Client: Which surface of the target does this binder cover?

Consultant: Mainly a face of strands and neighboring loops on the copper chaperone PCu(A)C from Oceanospirillaceae. All structures and outcomes here are computed predictions, not assay results.

Client: The target sequence is MKKLIIAATLSVCALPAWAEVSVSEAYVRAVPANQINSAAFMTLTNKGESDLALISATSSAAKTVELHTHQHDNGVMRMRRIDEIQLPAGEAVTLQPGGLHVMLIGLTQPLNPDQNVDLTLKFSDNSEEVLNVPVKSVVGMMPNKTPHAQHHNTNQ

The starting 65-residue minibinder is SVEEEVRRLKRIYRREAREFERALKRAGVSPEETKKLVLELIFIFELYLMQVAGTTEIEFPYEFQ

Consultant: The binder lays its second helix across that face and pairs a short strand with the target's Met77 and Met79. Each design is compared with the incumbent, the best so far, initially this starting sequence.

Client: What do proline in place of Arg8 and tyrosine in place of Ile12 do to the interaction?

Consultant: Nothing notable; it is predicted to hold. Both sit in the binder's first helix and make no lasting target contact before or after, which may explain the tolerance. Neither is kept.

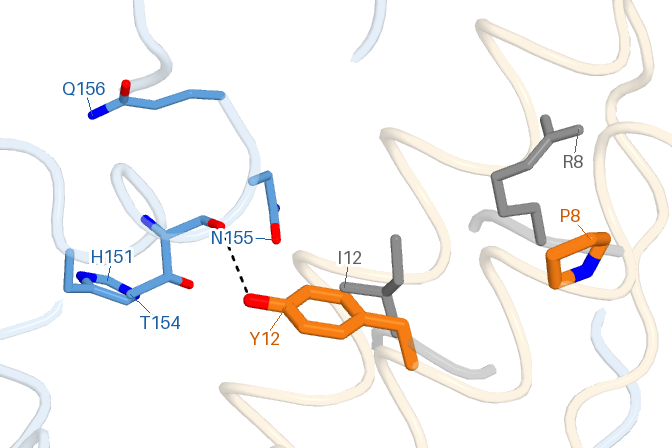
Pro8 and Tyr12 with target His151 and Thr154, showing old side chains in gray, new in orange and target residues in blue. Dashes in these pictures mark polar contacts in a single prediction; the text goes by what most predictions agree on, which may be fewer bonds.

Client: Imagine the incumbent with tyrosine in place of Pro61. How does its affinity compare?

Consultant: Predicted affinity is lower, so proline stays. In the binder's strand, proline grazes target Gly75 and Val76. Tyrosine rests against Gly75, but binder Tyr62 loses its backbone hydrogen bond to target His72. Proline's rigidity may help position that stretch.

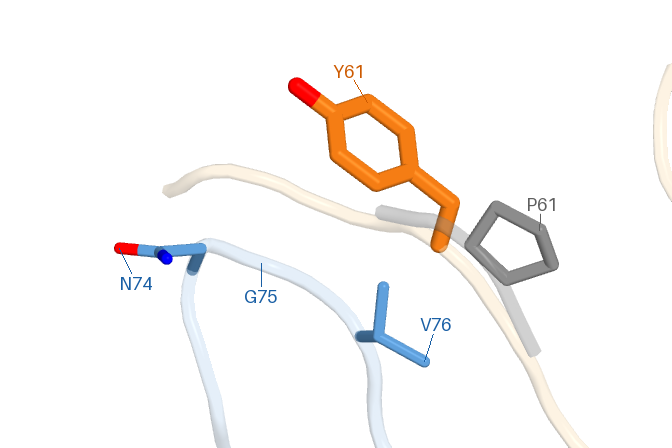
Tyrosine in place of Pro61, with target Gly75 and Val76.

Client: With methionine in place of Leu41, does the binder hold on any differently?

Consultant: Not in the prediction, and leucine remains. This second-helix position trades contact with target Met141 for Met142, plausibly one greasy contact for an equivalent one.

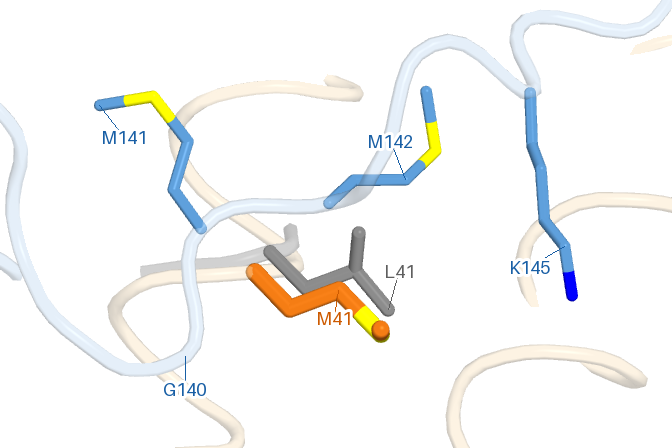
Methionine in place of Leu41, with target Met141 and Met142.

Client: With phenylalanine in place of Gln51, does it bind worse, or better?

Consultant: Worse, the prediction says. Late in the second helix, glutamine hydrogen-bonds to the target backbone at Asn34 and Ile36. Phenylalanine still touches Ile36 but cannot make those bonds, the likely cost. Glutamine stays.

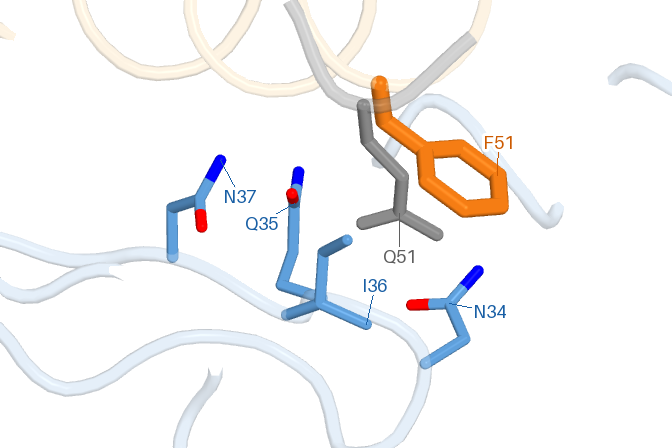
Phenylalanine in place of Gln51, with target Asn34, Gln35 and Ile36.

Client: Is binding lower or higher with histidine in place of Tyr48 and serine in place of Thr56?

Consultant: Neither; computed binding is essentially the same. Position 48, in the second helix, eases away from target Gln35, and loop position 56 from target Ile105. Binder Phe20 and Leu24 gain contact with target Met142 and Pro143, perhaps compensating. The incumbent stands.

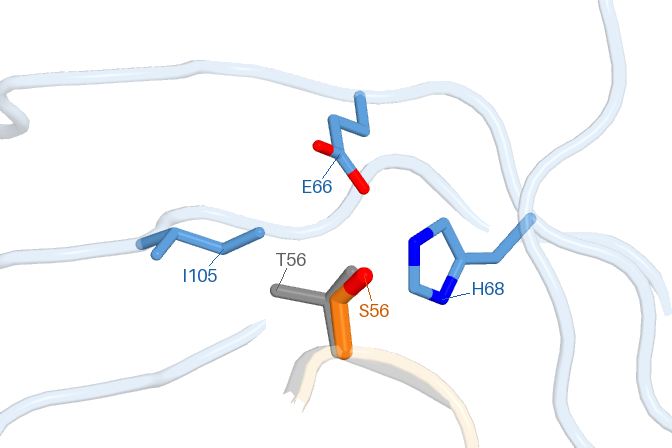
Serine in place of Thr56, with target Glu66, His68 and Ile105.

Client: What does tyrosine in place of Glu59 do to the interaction?

Consultant: It is predicted to loosen it, so glutamate stays. Both residues lie against target Val76 and Arg78 from the binder's strand, but tyrosine gives up the salt bridge to Arg78. Binder Tyr48 also loses target Gln35, so the bridge may not be the explanation.

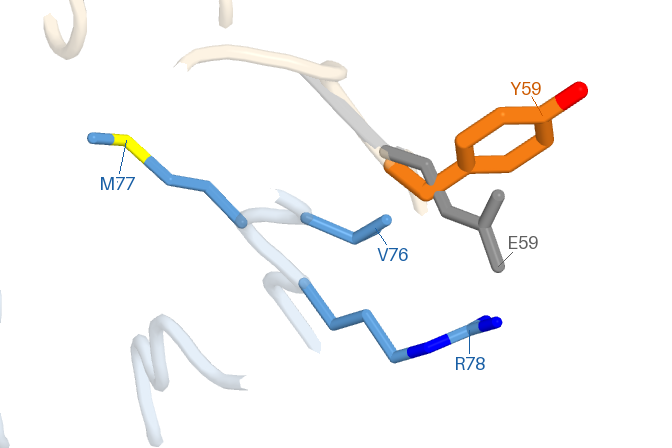
Tyrosine in place of Glu59, with target Val76 and Arg78.

Client: Suppose the only difference is methionine in place of Glu46. How does affinity compare?

Consultant: Predicted affinity is higher, and this becomes the incumbent. From the second helix, glutamate hydrogen-bonds to target His70 and touches Met79. Methionine gives up that bond and lies along target Met77, Arg78 and Met79. A flexible, nonpolar chain probably suits this methionine-rich patch better than a charge that is costly to strip of water.

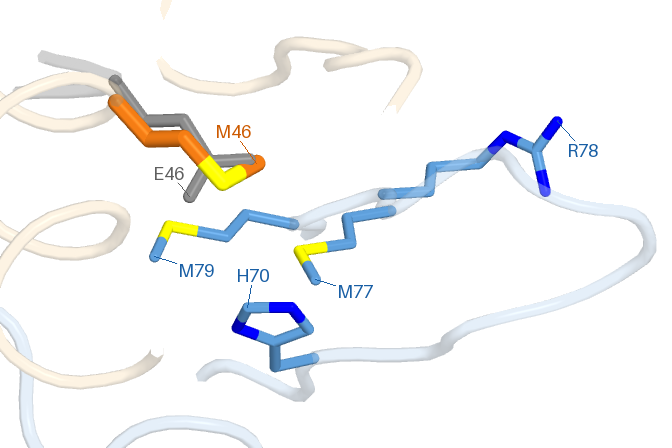
Methionine in place of Glu46, with target His70, Met77, Arg78 and Met79.

Client: If we swap in asparagine in place of Phe45 and aspartate in place of Thr56, does the hold change?

Consultant: Yes, the modelled hold weakens, and both are dropped. Loop position 56 goes from glancing contacts to a backbone hydrogen bond with target Arg81, while position 45, in the second helix, has no persistent target contact either way. These contacts don't explain the loss, and neither change can be singled out.

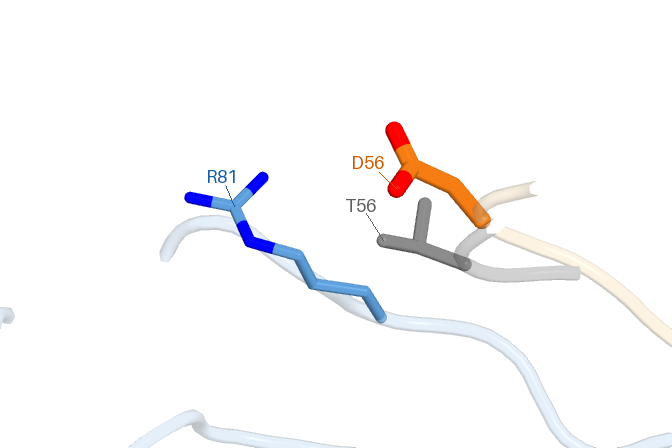
Aspartate in place of Thr56 near target Arg81, with the old binder laid onto the new pose.

Client: Does leucine in place of Glu40 make it bind worse, or better?

Consultant: Much worse, by prediction, so glutamate stays. In the second helix, it forms a salt bridge with target Arg29 and touches Pro97 and Val138. The leucine design cannot be placed reliably on the target, so its contacts are unknown. Leaving Arg29 without its charged partner is a plausible cause.

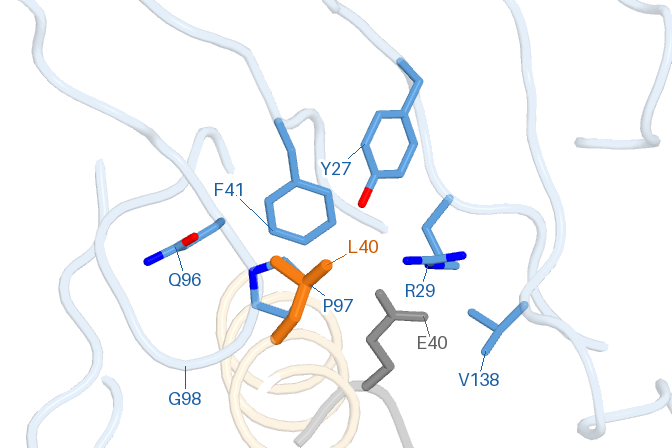
Leucine in place of Glu40, laid onto the earlier pose, with target Arg29, Pro97 and Val138.

Client: Is binding lower or higher with isoleucine in place of Phe43 and phenylalanine in place of Tyr62?

Consultant: Higher, as modelled, and both enter the incumbent. In the second helix, isoleucine retains the ring's contacts with target Phe41, Met79, Pro97 and His101, trading Ala39 for His70. Loop residue 62 keeps its backbone bonds to target His72 and Gly75. The compact isoleucine may fit this pocket better, but the credit belongs to the pair.

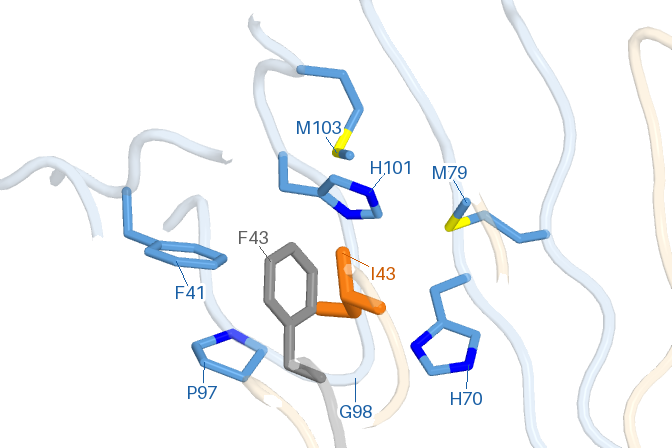
Isoleucine in place of Phe43, with target Phe41, His70, Met79 and His101.

Client: What does leucine in place of Glu16 do to the interaction?

Consultant: It loosens it in the prediction, so glutamate remains. This first-helix residue touches target Pro147, and leucine does not. Losing that contact may matter, although new contacts elsewhere, including binder Leu37 with target Met142, blur the explanation.

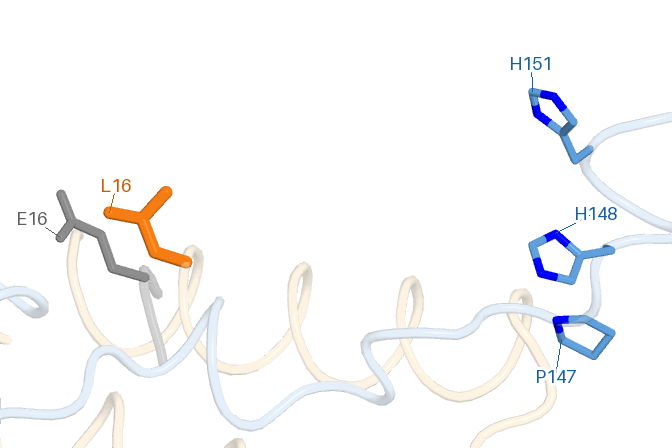
Leucine in place of Glu16, with target Pro147, His148 and His151.

Client: Imagine alanine in place of Glu16 together with glutamine in place of Leu39. How does affinity compare?

Consultant: Predicted affinity is far lower, and neither is kept. Alanine also loses target Pro147. In the second helix, Leu39 nestles against target Met77, Pro97 and Gly98, whereas glutamine loses Met77 and only brushes the others. A polar amide probably suits that nonpolar patch poorly, though both changes could contribute.

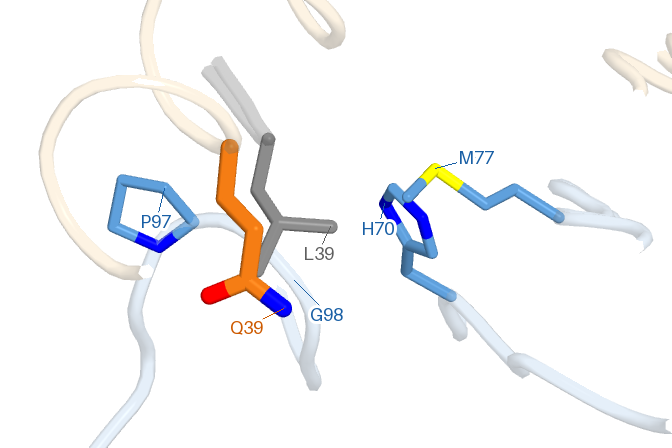
Glutamine in place of Leu39, with target Met77, Pro97 and Gly98.

Client: With tyrosine in place of Phe20, does the binder hold on differently?

Consultant: Yes, it is predicted to hold on better, making this the incumbent. In the first helix, phenylalanine touches target Val138. Tyrosine instead meets Met141 and Met142 and hydrogen-bonds to the backbone of Val139. The added hydroxyl seems to anchor that target loop while the ring supplies nonpolar contact. Binder Leu37 also gains a backbone bond to target Arg29.

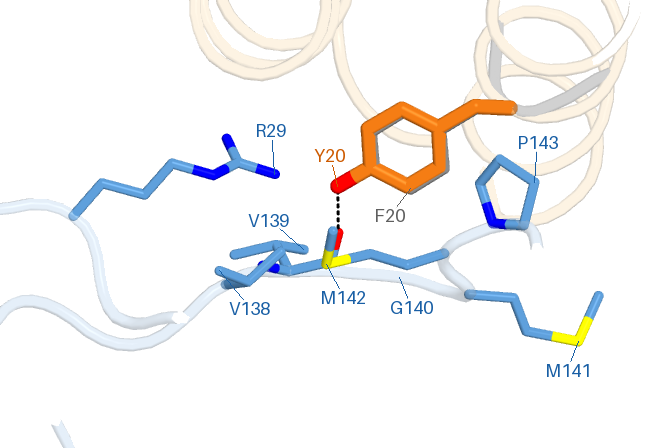
Tyrosine in place of Phe20 near target Val139, Met141 and Met142, with the old binder laid onto the new pose.

Client: With aspartate in place of Glu40, does it bind worse, or better?

Consultant: Far worse in the model, so glutamate stays. Aspartate preserves the salt bridge to target Arg29 but loses the hydrogen bond glutamate now makes to target Tyr27. Binder Leu37 loses its bond to Arg29 too. Taken with the leucine design, this suggests the position needs both charge and reach.

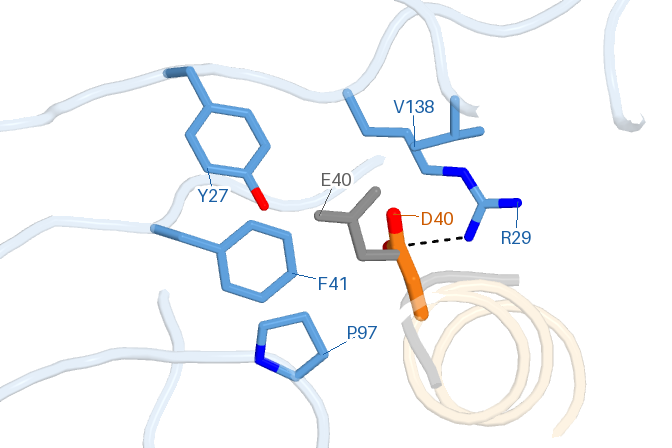
Aspartate in place of Glu40, with target Tyr27, Arg29 and Phe41.

Client: Is binding lower or higher with glutamate in place of Met46?

Consultant: Lower, as computed, and methionine is retained. Glutamate recovers the hydrogen bond to target His70 but loses Met77 and Arg78. This agrees with the earlier swap: broad nonpolar contact appears worth more here than that bond.

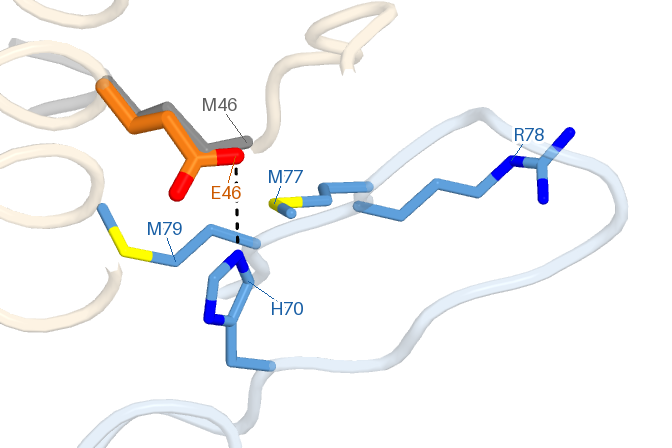
Glutamate in place of Met46, with target His70, Met77, Arg78 and Met79.

Client: What do leucine in place of Ile44 and phenylalanine in place of Gln51 do to the interaction?

Consultant: They are predicted to loosen it greatly, and both are dropped. From the second helix, Ile44 touches target Ser38 and Gln51 now hydrogen-bonds to target Asn37. The variant has no trustworthy bound arrangement to inspect. Phe51 is unfavorable alone in an earlier design, so it may contribute, but leucine's share is unknown.

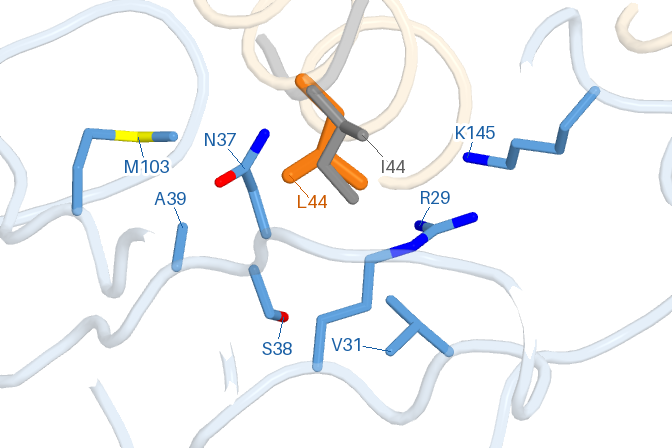
Leucine in place of Ile44, laid onto the earlier pose, with target Arg29, Asn37 and Ser38.

Client: Picture the incumbent with phenylalanine in place of Glu59. How does affinity compare?

Consultant: Predicted affinity is roughly unchanged, and glutamate remains. The ring keeps contact with target Val76 and Arg78, while binder Glu57 takes over the salt bridge to Arg78. That handover may explain why this ring is tolerated where tyrosine is not, though the incumbents also differ.

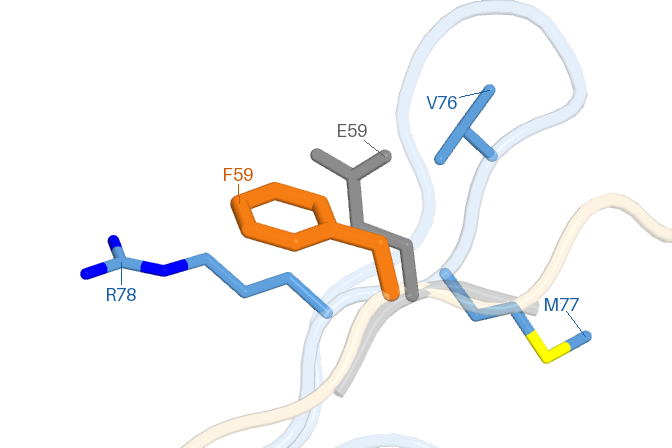
Phenylalanine in place of Glu59, with target Val76 and Arg78.

Client: With glutamine in place of Tyr13 and aspartate in place of Leu39, does the hold change?

Consultant: Yes, the predicted hold is much weaker, and neither is kept. In the first helix, glutamine reaches target Ala149, where tyrosine has no regular partner. Aspartate retains target Pro97 but loses Met77 and Gly98. Both designs with a polar residue at 39 fare very poorly, which points to leucine's importance, although each carries another change.

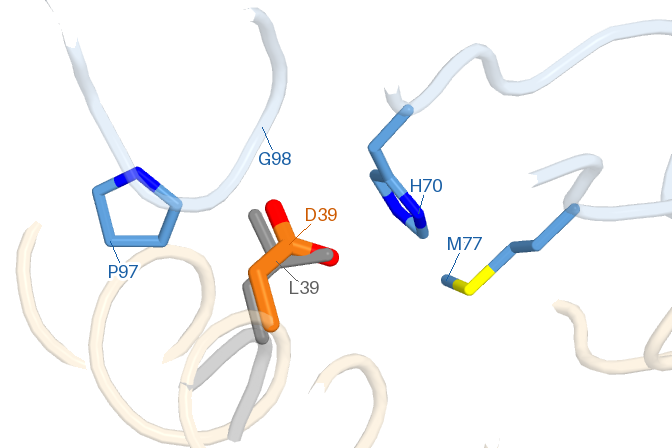
Aspartate in place of Leu39, with target Met77, Pro97 and Gly98.

Client: Which design comes out best overall?

Consultant: The one carrying Tyr20, Ile43, Met46 and Phe62. It is predicted to bind far better than the start, with a confidently modelled interface.

Its sequence is SVEEEVRRLKRIYRREAREYERALKRAGVSPEETKKLVLELIIIFMLYLMQVAGTTEIEFPFEFQ

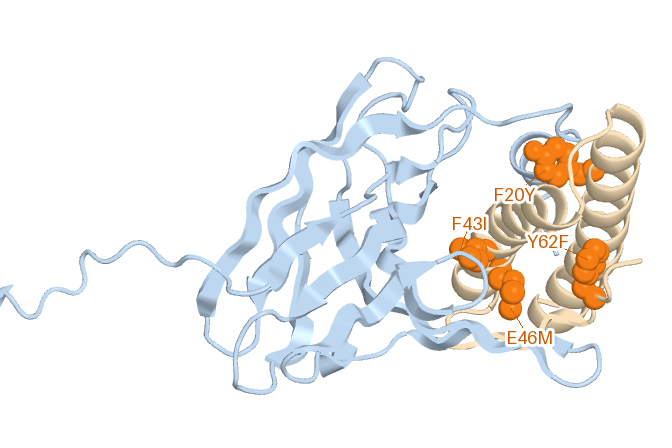
The final complex, with the target pale blue, the binder pale orange and side chains that differ from the start as orange spheres.

Client: So what does this target want from a binder?

Consultant: The predictions favor a second helix with nonpolar side chains facing the target's Met77, Met79 and Pro97 region: leucine at 39, methionine at 46, and isoleucine at 43, a change seen only alongside Phe62. Around that core they favor well-placed polar groups. Binder Glu40 reaches target Arg29 and Tyr27, Gln51 bonds to the target loop around Asn37, and Tyr20 bonds to the backbone of target Val139.

The binder's strand and following loop add backbone bonds from Ile58, Phe60 and Phe62 to target Met79, Met77, Gly75 and His72, with Pro61 probably helping to set their shape.

The predictions argue against shortening Glu40 or making it nonpolar, glutamate at 46, leucine at 16, phenylalanine at 51, tyrosine at 59 or 61, and probably any polar residue at 39.